Engineer: The target is hydrogenase 3 maturation endopeptidase HyCI, from Synergistota.

Target sequence: MRHTVLWCVGNPLLQDDGAGPALFTILEGAAPEQLRVVNCETTPENFIAPLTRAIRNDSVHLLIVDAAEMGLPGGAVRRMRLDEFAGVAFGTHGIPLPMLLAPLLQELEVTVLGIQPARRGFGDSLSPEVSLAVDTLAPLLLEGRWNEVKAYQENCSPR

Starting minibinder: NAFHRILRENYEDFRNSGDEADRRYAEMLREALDVEDEETAYELWVRALRQWLDARDRERRRRRR

This is the structural model for those sequences.
Amino acid sequence: MRHTVLWCVGNPLLQDDGAGPALFTILEGAAPEQLRVVNCETTPENFIAPLTRAIRNDSVHLLIVDAAEMGLPGGAVRRMRLDEFAGVAFGTHGIPLPMLLAPLLQELEVTVLGIQPARRGFGDSLSPEVSLAVDTLAPLLLEGRWNEVKAYQENCSPR
Amino acid sequence: NAFHRILRENYEDFRNSGDEADRRYAEMLREALDVEDEETAYELWVRALRQWLDARDRERRRRRR
């Protein structure tokens, strides 16, 4: 049995950077047994200890939902490797996710689902584009269908 | 500093485990908690974690028999 841990990353007070926490709100209480949903918000480093314990006993797939500056229309969602995410990471505080996870990568399968922000700045609500992306992504994750998310293509770089 | 917080939380989470490898990991983290330099603290965490993972891999090989 594969255990999937979903890290919902982002700042709920910075408009579209709050996409991860907004997704958590939809998923909590609804997630199936094999999908553990975690509301990391801006401090994913606080969840390294539970993640370390999880890999001791089981094979773990870490899914991460976070904002990504991909040069795409707001609300676009892409599936990427952690090393691809390093080049498009957006609005991070503290330790960058690639650095935080580097010591565990031999033990983890990691998939990042990046959401392109449409709006930036203070605010506790999502843009319509990102809100729709979150609402569309939630049922896909509950059904284990994250591999259907379009793969990130590096030659679509921002600019 | 964020690495000090990681060290602290991992130390507290593993220090009272019934598993010796977990306790050894915590002990290595205790030594690192006094380090102020962020890059040095990160390197110490990586070293401690690697040794913990090696112990887990040795245990898994024994159990497969």

Analyst: All structures and binding outcomes here are computed predictions, not measurements.

Engineer: The first candidate is A2→V, in the binder's first helix, where alanine touches target I95. What happens?

Analyst: Predicted binding is stronger, making this the running best. Valine keeps that contact and reaches target E45, although binder I6 loses touch with target I95. The larger side chain probably covers this patch better.

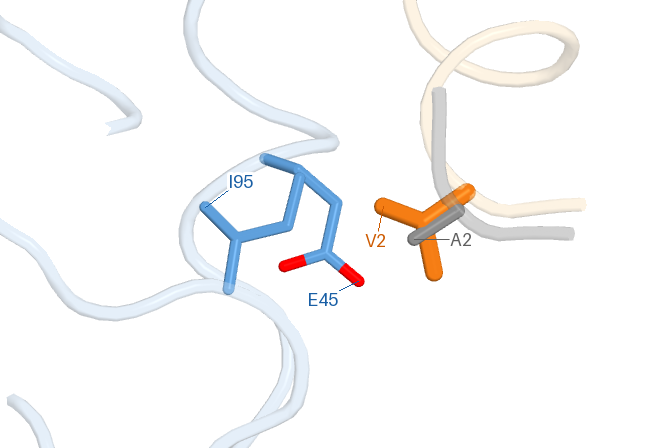
A2→V beside target E45 and I95, with the old side chain gray, the new one orange and target residues blue. Throughout, dashed lines are the polar contacts of just the one model drawn; only those that persist from model to model count as bonds in the text.

Engineer: What about D22→N, in the second helix? The aspartate forms a salt bridge with target R56.

Analyst: Predicted binding is much weaker, with no reliable bound arrangement, so D22 stays. Asparagine is similar in size but neutral, which suggests that the negative charge matters.

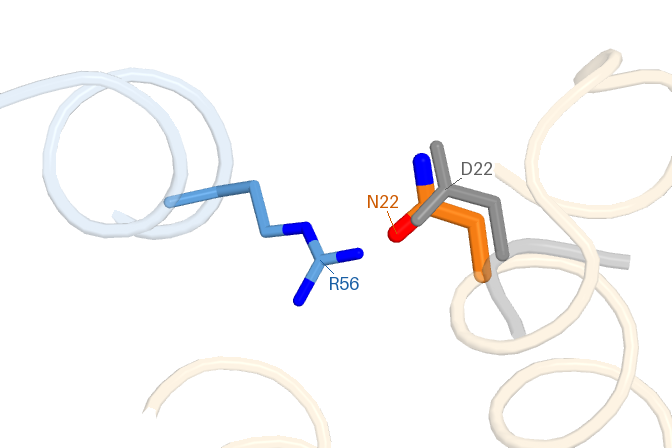
D22→N beside target R56.

Engineer: Next is R5→K + N10→L + W52→Y. Binder R5 pairs with target E45, N10 touches target A49, and W52 rests against target T52, I55 and R56.

Analyst: By the model, this is far less likely to bind, and it is dropped. Its placement is uncertain. Tyrosine may cover less of the target helix than tryptophan, but any of the replacements could be responsible.

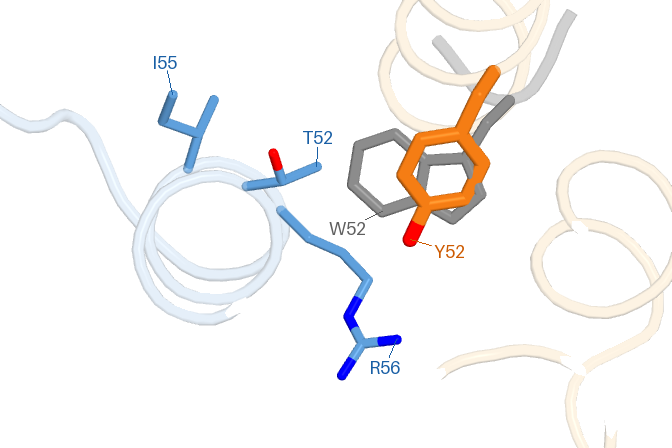
W52→Y with target T52, I55 and R56.

Engineer: And Y25→Q + L53→F? Binder Y25 has no steady target contact, while L53, in the third helix, lies against target E107.

Analyst: The pair is predicted to diminish binding and is not kept. No dependable complex emerges. Phenylalanine might be too bulky there, though its effect cannot be separated from glutamine's.

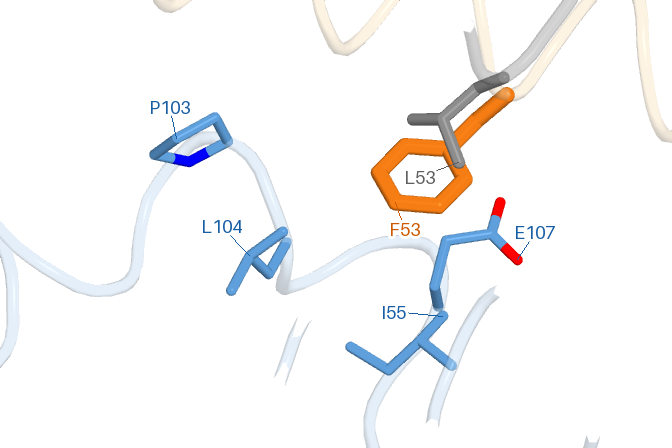
L53→F among target I55, P103, L104 and E107.

Engineer: How does L53→H + R56→Y fare? Binder L53 touches target E107. Binder R56 forms a salt bridge with that glutamate, hydrogen-bonds to the backbone of target I55 and touches the target's own R56.

Analyst: Predicted binding is far weaker, so the running best stands. The model cannot settle where this candidate sits. Tyrosine has no positive charge to offer target E107, a plausible cost, and histidine may add to it.

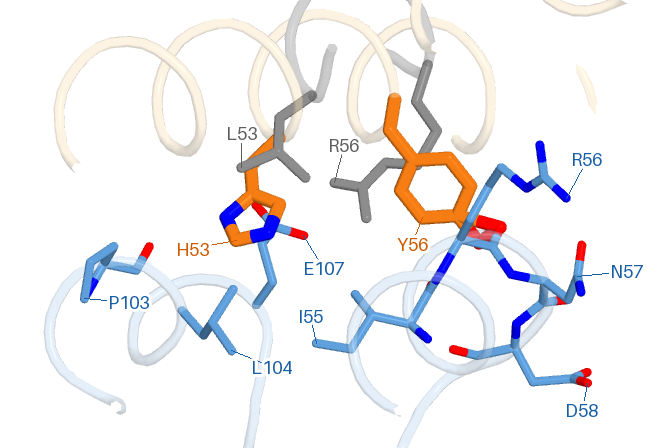
L53→H + R56→Y near target I55, R56, P103 and E107.

Engineer: What about R56→K alone, replacing the binder arginine that meets target I55, R56 and E107?

Analyst: It is predicted to diminish binding sharply, with no trustworthy placement, and arginine stays. Positive charge alone seems insufficient. Arginine's longer reach and broad, forked end may let it engage a backbone and an acid together.

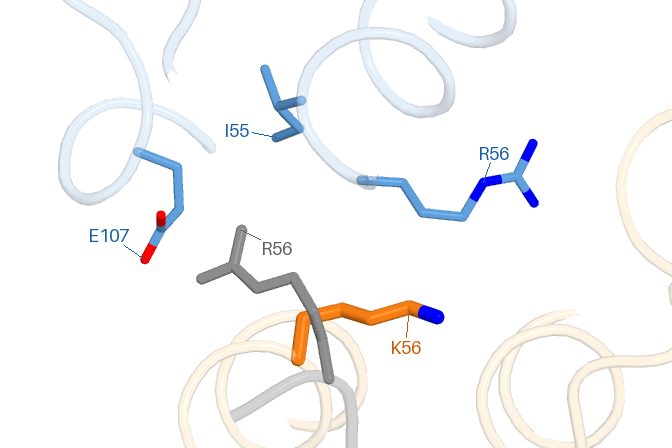
Binder R56→K with target I55, R56 and E107.

Engineer: Then E9→D + D13→E, in the first helix. Binder E9 grazes target A49, while D13 touches target A49 and R53 and forms a salt bridge with the latter.

Analyst: This is predicted to boost binding, and both replacements carry forward. Binder D9 only brushes target N46 and A49. E13 keeps the aspartate's contacts and adds a backbone hydrogen bond with target R53. The longer acid may fit better, though neither replacement is seen alone.

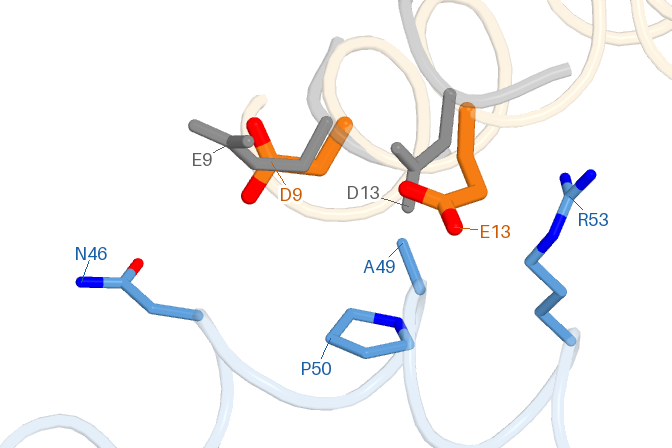
E9→D + D13→E facing target N46, A49, P50 and R53.

Engineer: What of F14→Y + L49→F + R56→F? Binder F14 lies against target T52 and R53, L49 against target P103 and L104, and R56 links target I55, R56 and E107.

Analyst: Predicted binding is much weaker, the bound position is unresolved, and none is retained. Removing the arginine could be enough, but the enlarged side chains at 14 and 49 might also crowd the interface.

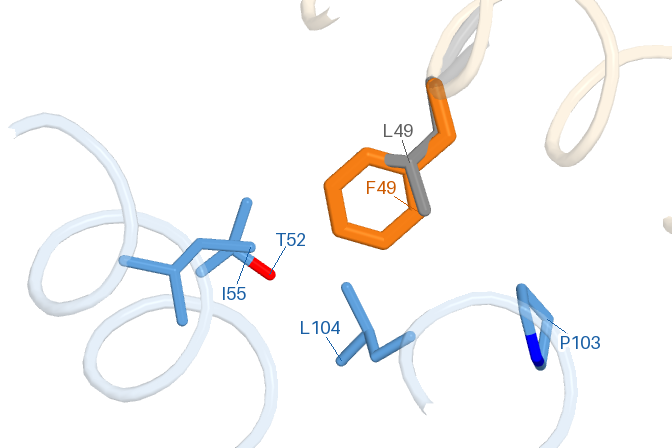
L49→F laid onto the earlier design's pose, with target T52, I55, P103 and L104.

Engineer: Next, W52→Q + R60→Y. Binder W52 covers target T52, I55 and R56. Binder R60 touches target N57 and hydrogen-bonds to the target backbone at R56 and N57.

Analyst: The model makes this far less likely to bind and finds no convincing complex, so it is set aside. Losing the broad ring, arginine's hydrogen bonds, or both could explain that.

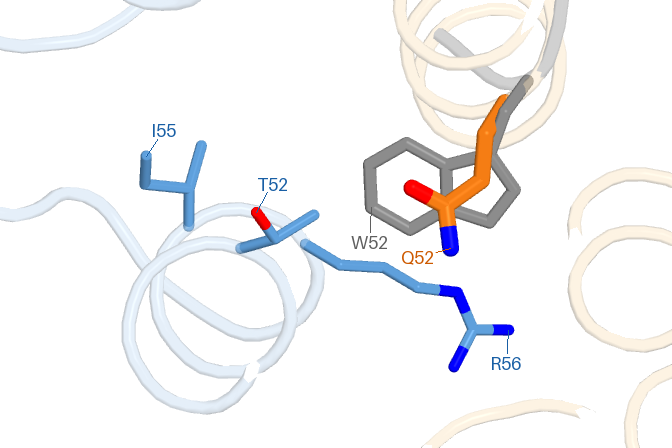
W52→Q beside target T52, I55 and R56.

Engineer: What does R56→K do with binder D9 and E13 present? The arginine still bonds to target I55 and E107 and touches target R56.

Analyst: Predicted binding is weaker than for the running best, so arginine remains. Lysine touches target R56 but makes neither the backbone hydrogen bond nor the salt bridge, supporting the idea that arginine's shape matters.

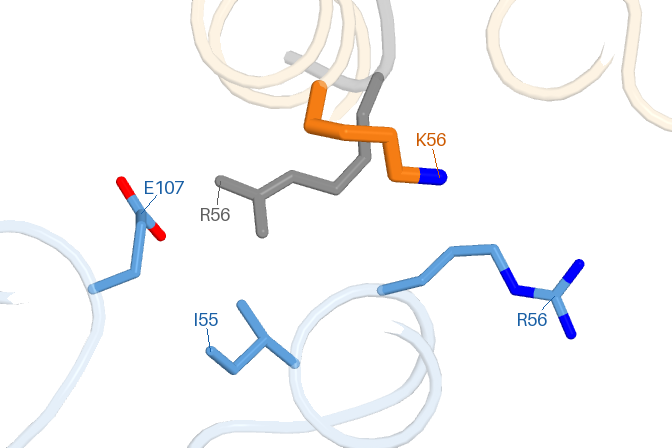
Binder R56→K alongside target I55, R56 and E107.

Engineer: And S17→D + V46→F + R56→W? Binder S17, in a loop, has no stable target contact. V46 touches target P103, and binder R56 bridges target I55 and E107.

Analyst: Together they are predicted to diminish binding greatly and are discarded. Without a reliable structure the cause is unclear, although tryptophan cannot supply the arginine's salt bridge.

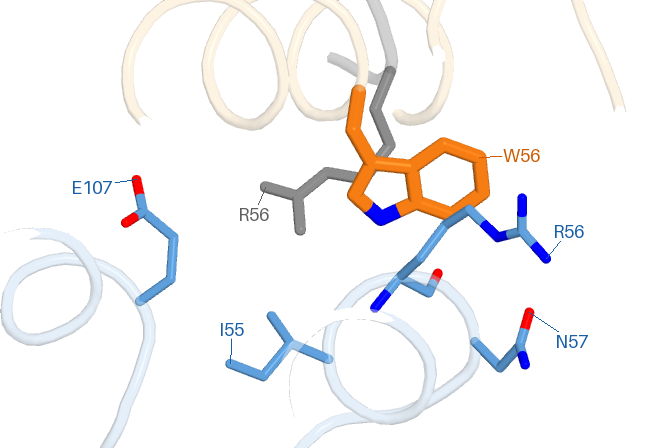
Binder R56→W near target I55, R56, N57 and E107.

Engineer: Now F3→I + L49→M + R50→Q. Binder F3 touches target I95, L49 meets target P103 and L104, and R50 has no consistent partner on the target.

Analyst: By the model, this is more likely to bind, and it becomes the running best. Binder M49 keeps leucine's contacts and adds target T52, I3 only skims target I95, and Q50 stays unengaged. Binder I6 gains target L100 and binder R56 settles against target E107, while binder Y42 and V46 lose target P103. Flexible methionine may suit the space between the target helices, but the gain belongs to the whole set.

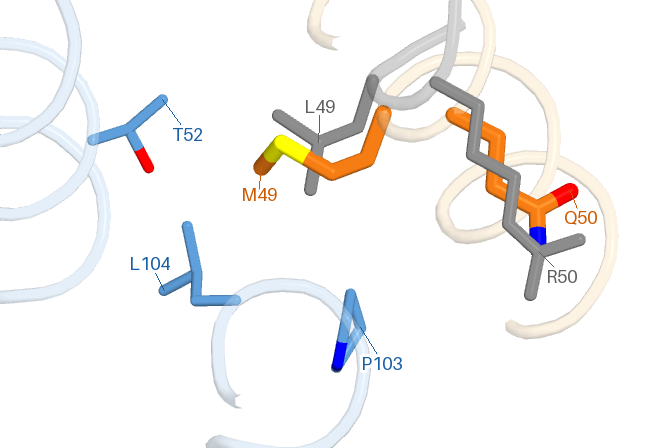
L49→M + R50→Q with target T52, P103 and L104.

Engineer: How about V2→A + I6→M + F14→H? Binder V2 touches target E45 and I95, I6 target E45 and L100, and F14 target T52 and R53.

Analyst: Predicted binding is far weaker, so the running best holds. A2 keeps valine's partners, M6 shifts to target I48, and H14 merely grazes target T52 and R56. Binder E13 loses its backbone hydrogen bond, and binder W45 trades target I48 for L100. Binder I3 and V46 gain contact with target I95 and P103 respectively, but that may not offset looser packing around position 14.

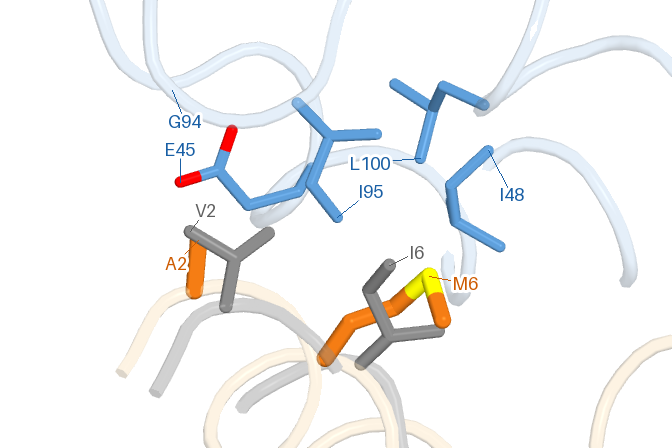
V2→A + I6→M near target E45, I48, I95 and L100.

Engineer: Next is E13→R + Y42→Q. Binder E13 touches target A49 and pairs with target R53. Y42 rests on target M99 and hydrogen-bonds to its backbone.

Analyst: This is much less likely to bind, by the model, and neither is kept. The geometry is uncertain, but arginine could repel target R53, and glutamine lacks tyrosine's reach and ring.

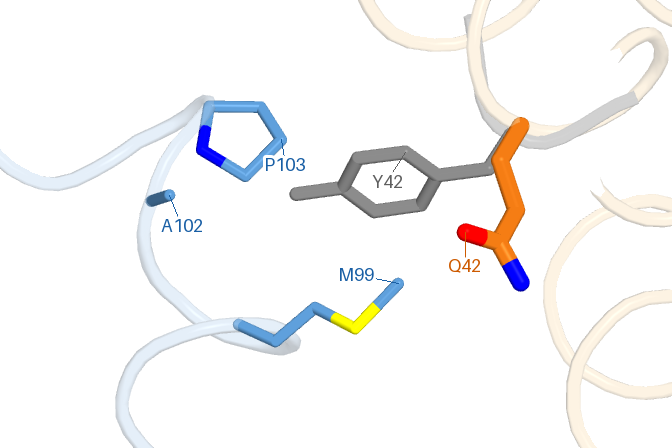
Y42→Q laid onto the earlier design's pose, with target M99, A102 and P103.

Engineer: And W45→F + R60→Q? Binder W45 contacts target I48 and P103, while R60 now hydrogen-bonds to the target backbone at I55 and R56.

Analyst: The pair is predicted to diminish binding severely and is dropped, with no clear docking position. Both side chains shrink, so either might fall short of its partners.

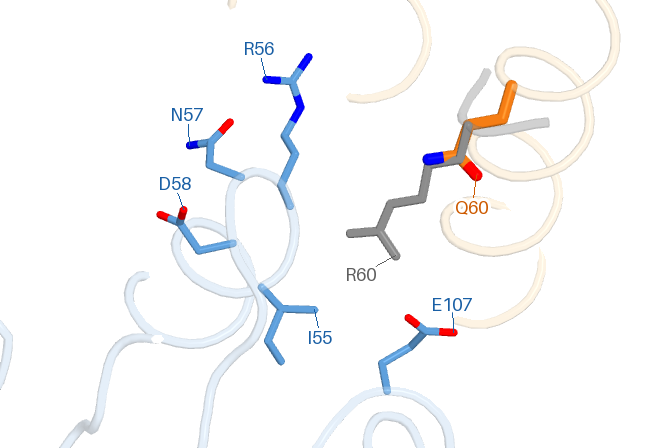
R60→Q near target I55, R56, N57, D58 and E107.

Engineer: What about D19→N? This binder loop aspartate lies against target R56 in a salt bridge.

Analyst: Predicted binding is much weaker, so D19 stays. Asparagine loses the bridge and hardly reaches that arginine. As at binder position 22, the charge appears to be what counts.

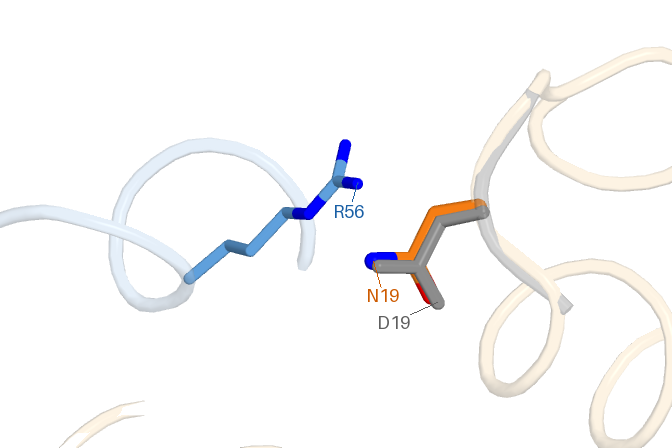
D19→N beside target R56.

Engineer: Then R5→N + F14→D. Binder R5 pairs with target E45 and hydrogen-bonds to target N46, and F14 covers target T52 and R53.

Analyst: The model finds this far less likely to bind and cannot place it reliably, so it is not adopted. Asparagine forfeits a salt bridge and aspartate a ring's packing surface, and either loss could matter.

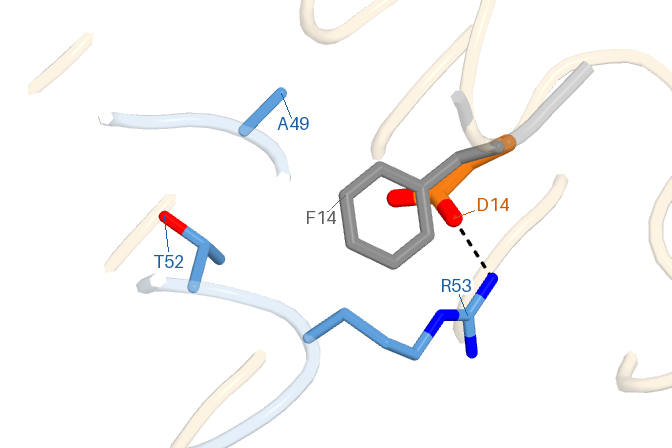
F14→D with target A49, T52 and R53.

Engineer: What does Y25→L do? This tyrosine in the binder's second helix just brushes target T52.

Analyst: Predicted binding is stronger, and leucine joins the running best. It has no steady target contact, and binder R60 loses its hydrogen bond to the backbone of target R56. The contacts do not explain the gain.

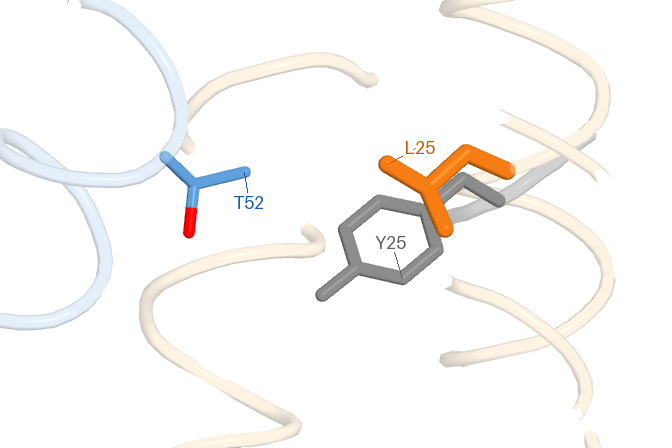
Y25→L near target T52.

Engineer: And I6→N + W52→I + L53→K? Binder I6 touches target E45, I48 and L100, W52 target T52, I55 and R56, and L53 target E107.

Analyst: Predicted binding is far weaker, with no credible bound structure, and the running best is unchanged. The combination probably removes too much nonpolar surface, whatever attraction lysine might have for target E107.

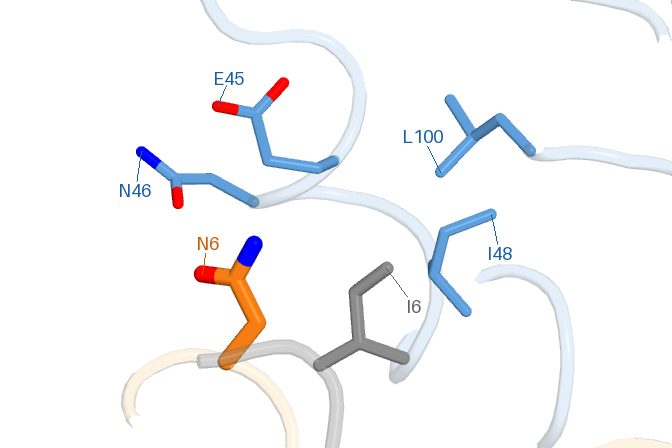
I6→N laid onto the earlier design's pose, with target E45, N46, I48 and L100.

Engineer: Which design is best overall?

Analyst: The one carrying A2→V + F3→I + E9→D + D13→E + Y25→L + L49→M + R50→Q. Its predicted binding is much stronger than the starting design's, and its interface is modelled with confidence.

Final sequence: NVIHRILRDNYEEFRNSGDEADRRLAEMLREALDVEDEETAYELWVRAMQQWLDARDRERRRRRR

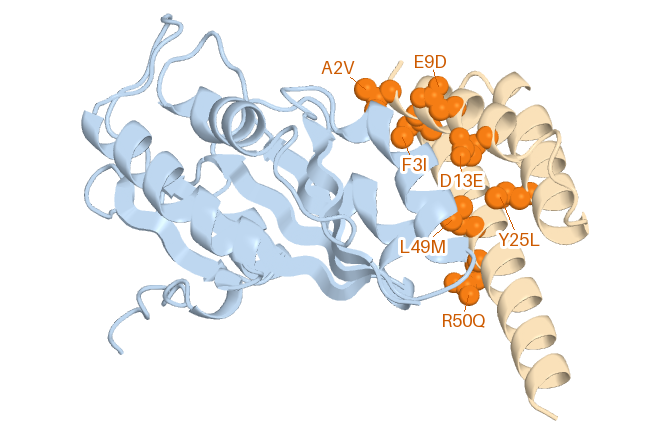
The final complex, with the target pale blue, the binder pale orange and side chains that differ from the start as orange spheres.

Engineer: So what does this target want from a binder?

Analyst: The predictions most directly favor aspartates at binder positions 19 and 22, near target R56, although only D22 shows that salt bridge in the final model. They also favor arginine at binder 56, joining target E107 and the I55 backbone. Single replacements support valine at binder 2, against target E45 and I95, and leucine at binder 25.

Evidence elsewhere comes from combined replacements and is less certain. In the favored design, binder R5 and E13 pair with target E45 and R53, while binder Y42 and R60 hydrogen-bond to the target backbone. Nonpolar binder I6, F14, W45, V46, M49 and W52 cover the surface around target I48, T52, I55, L100, P103 and L104, with binder L53 against target E107.

The predictions argue against neutralizing either acid near target R56 or replacing binder R56, even with lysine. More tentatively, they disfavor reversing the charge at binder 13 or making the binder's aromatic residues at 14, 42, 45 and 52 smaller or more polar.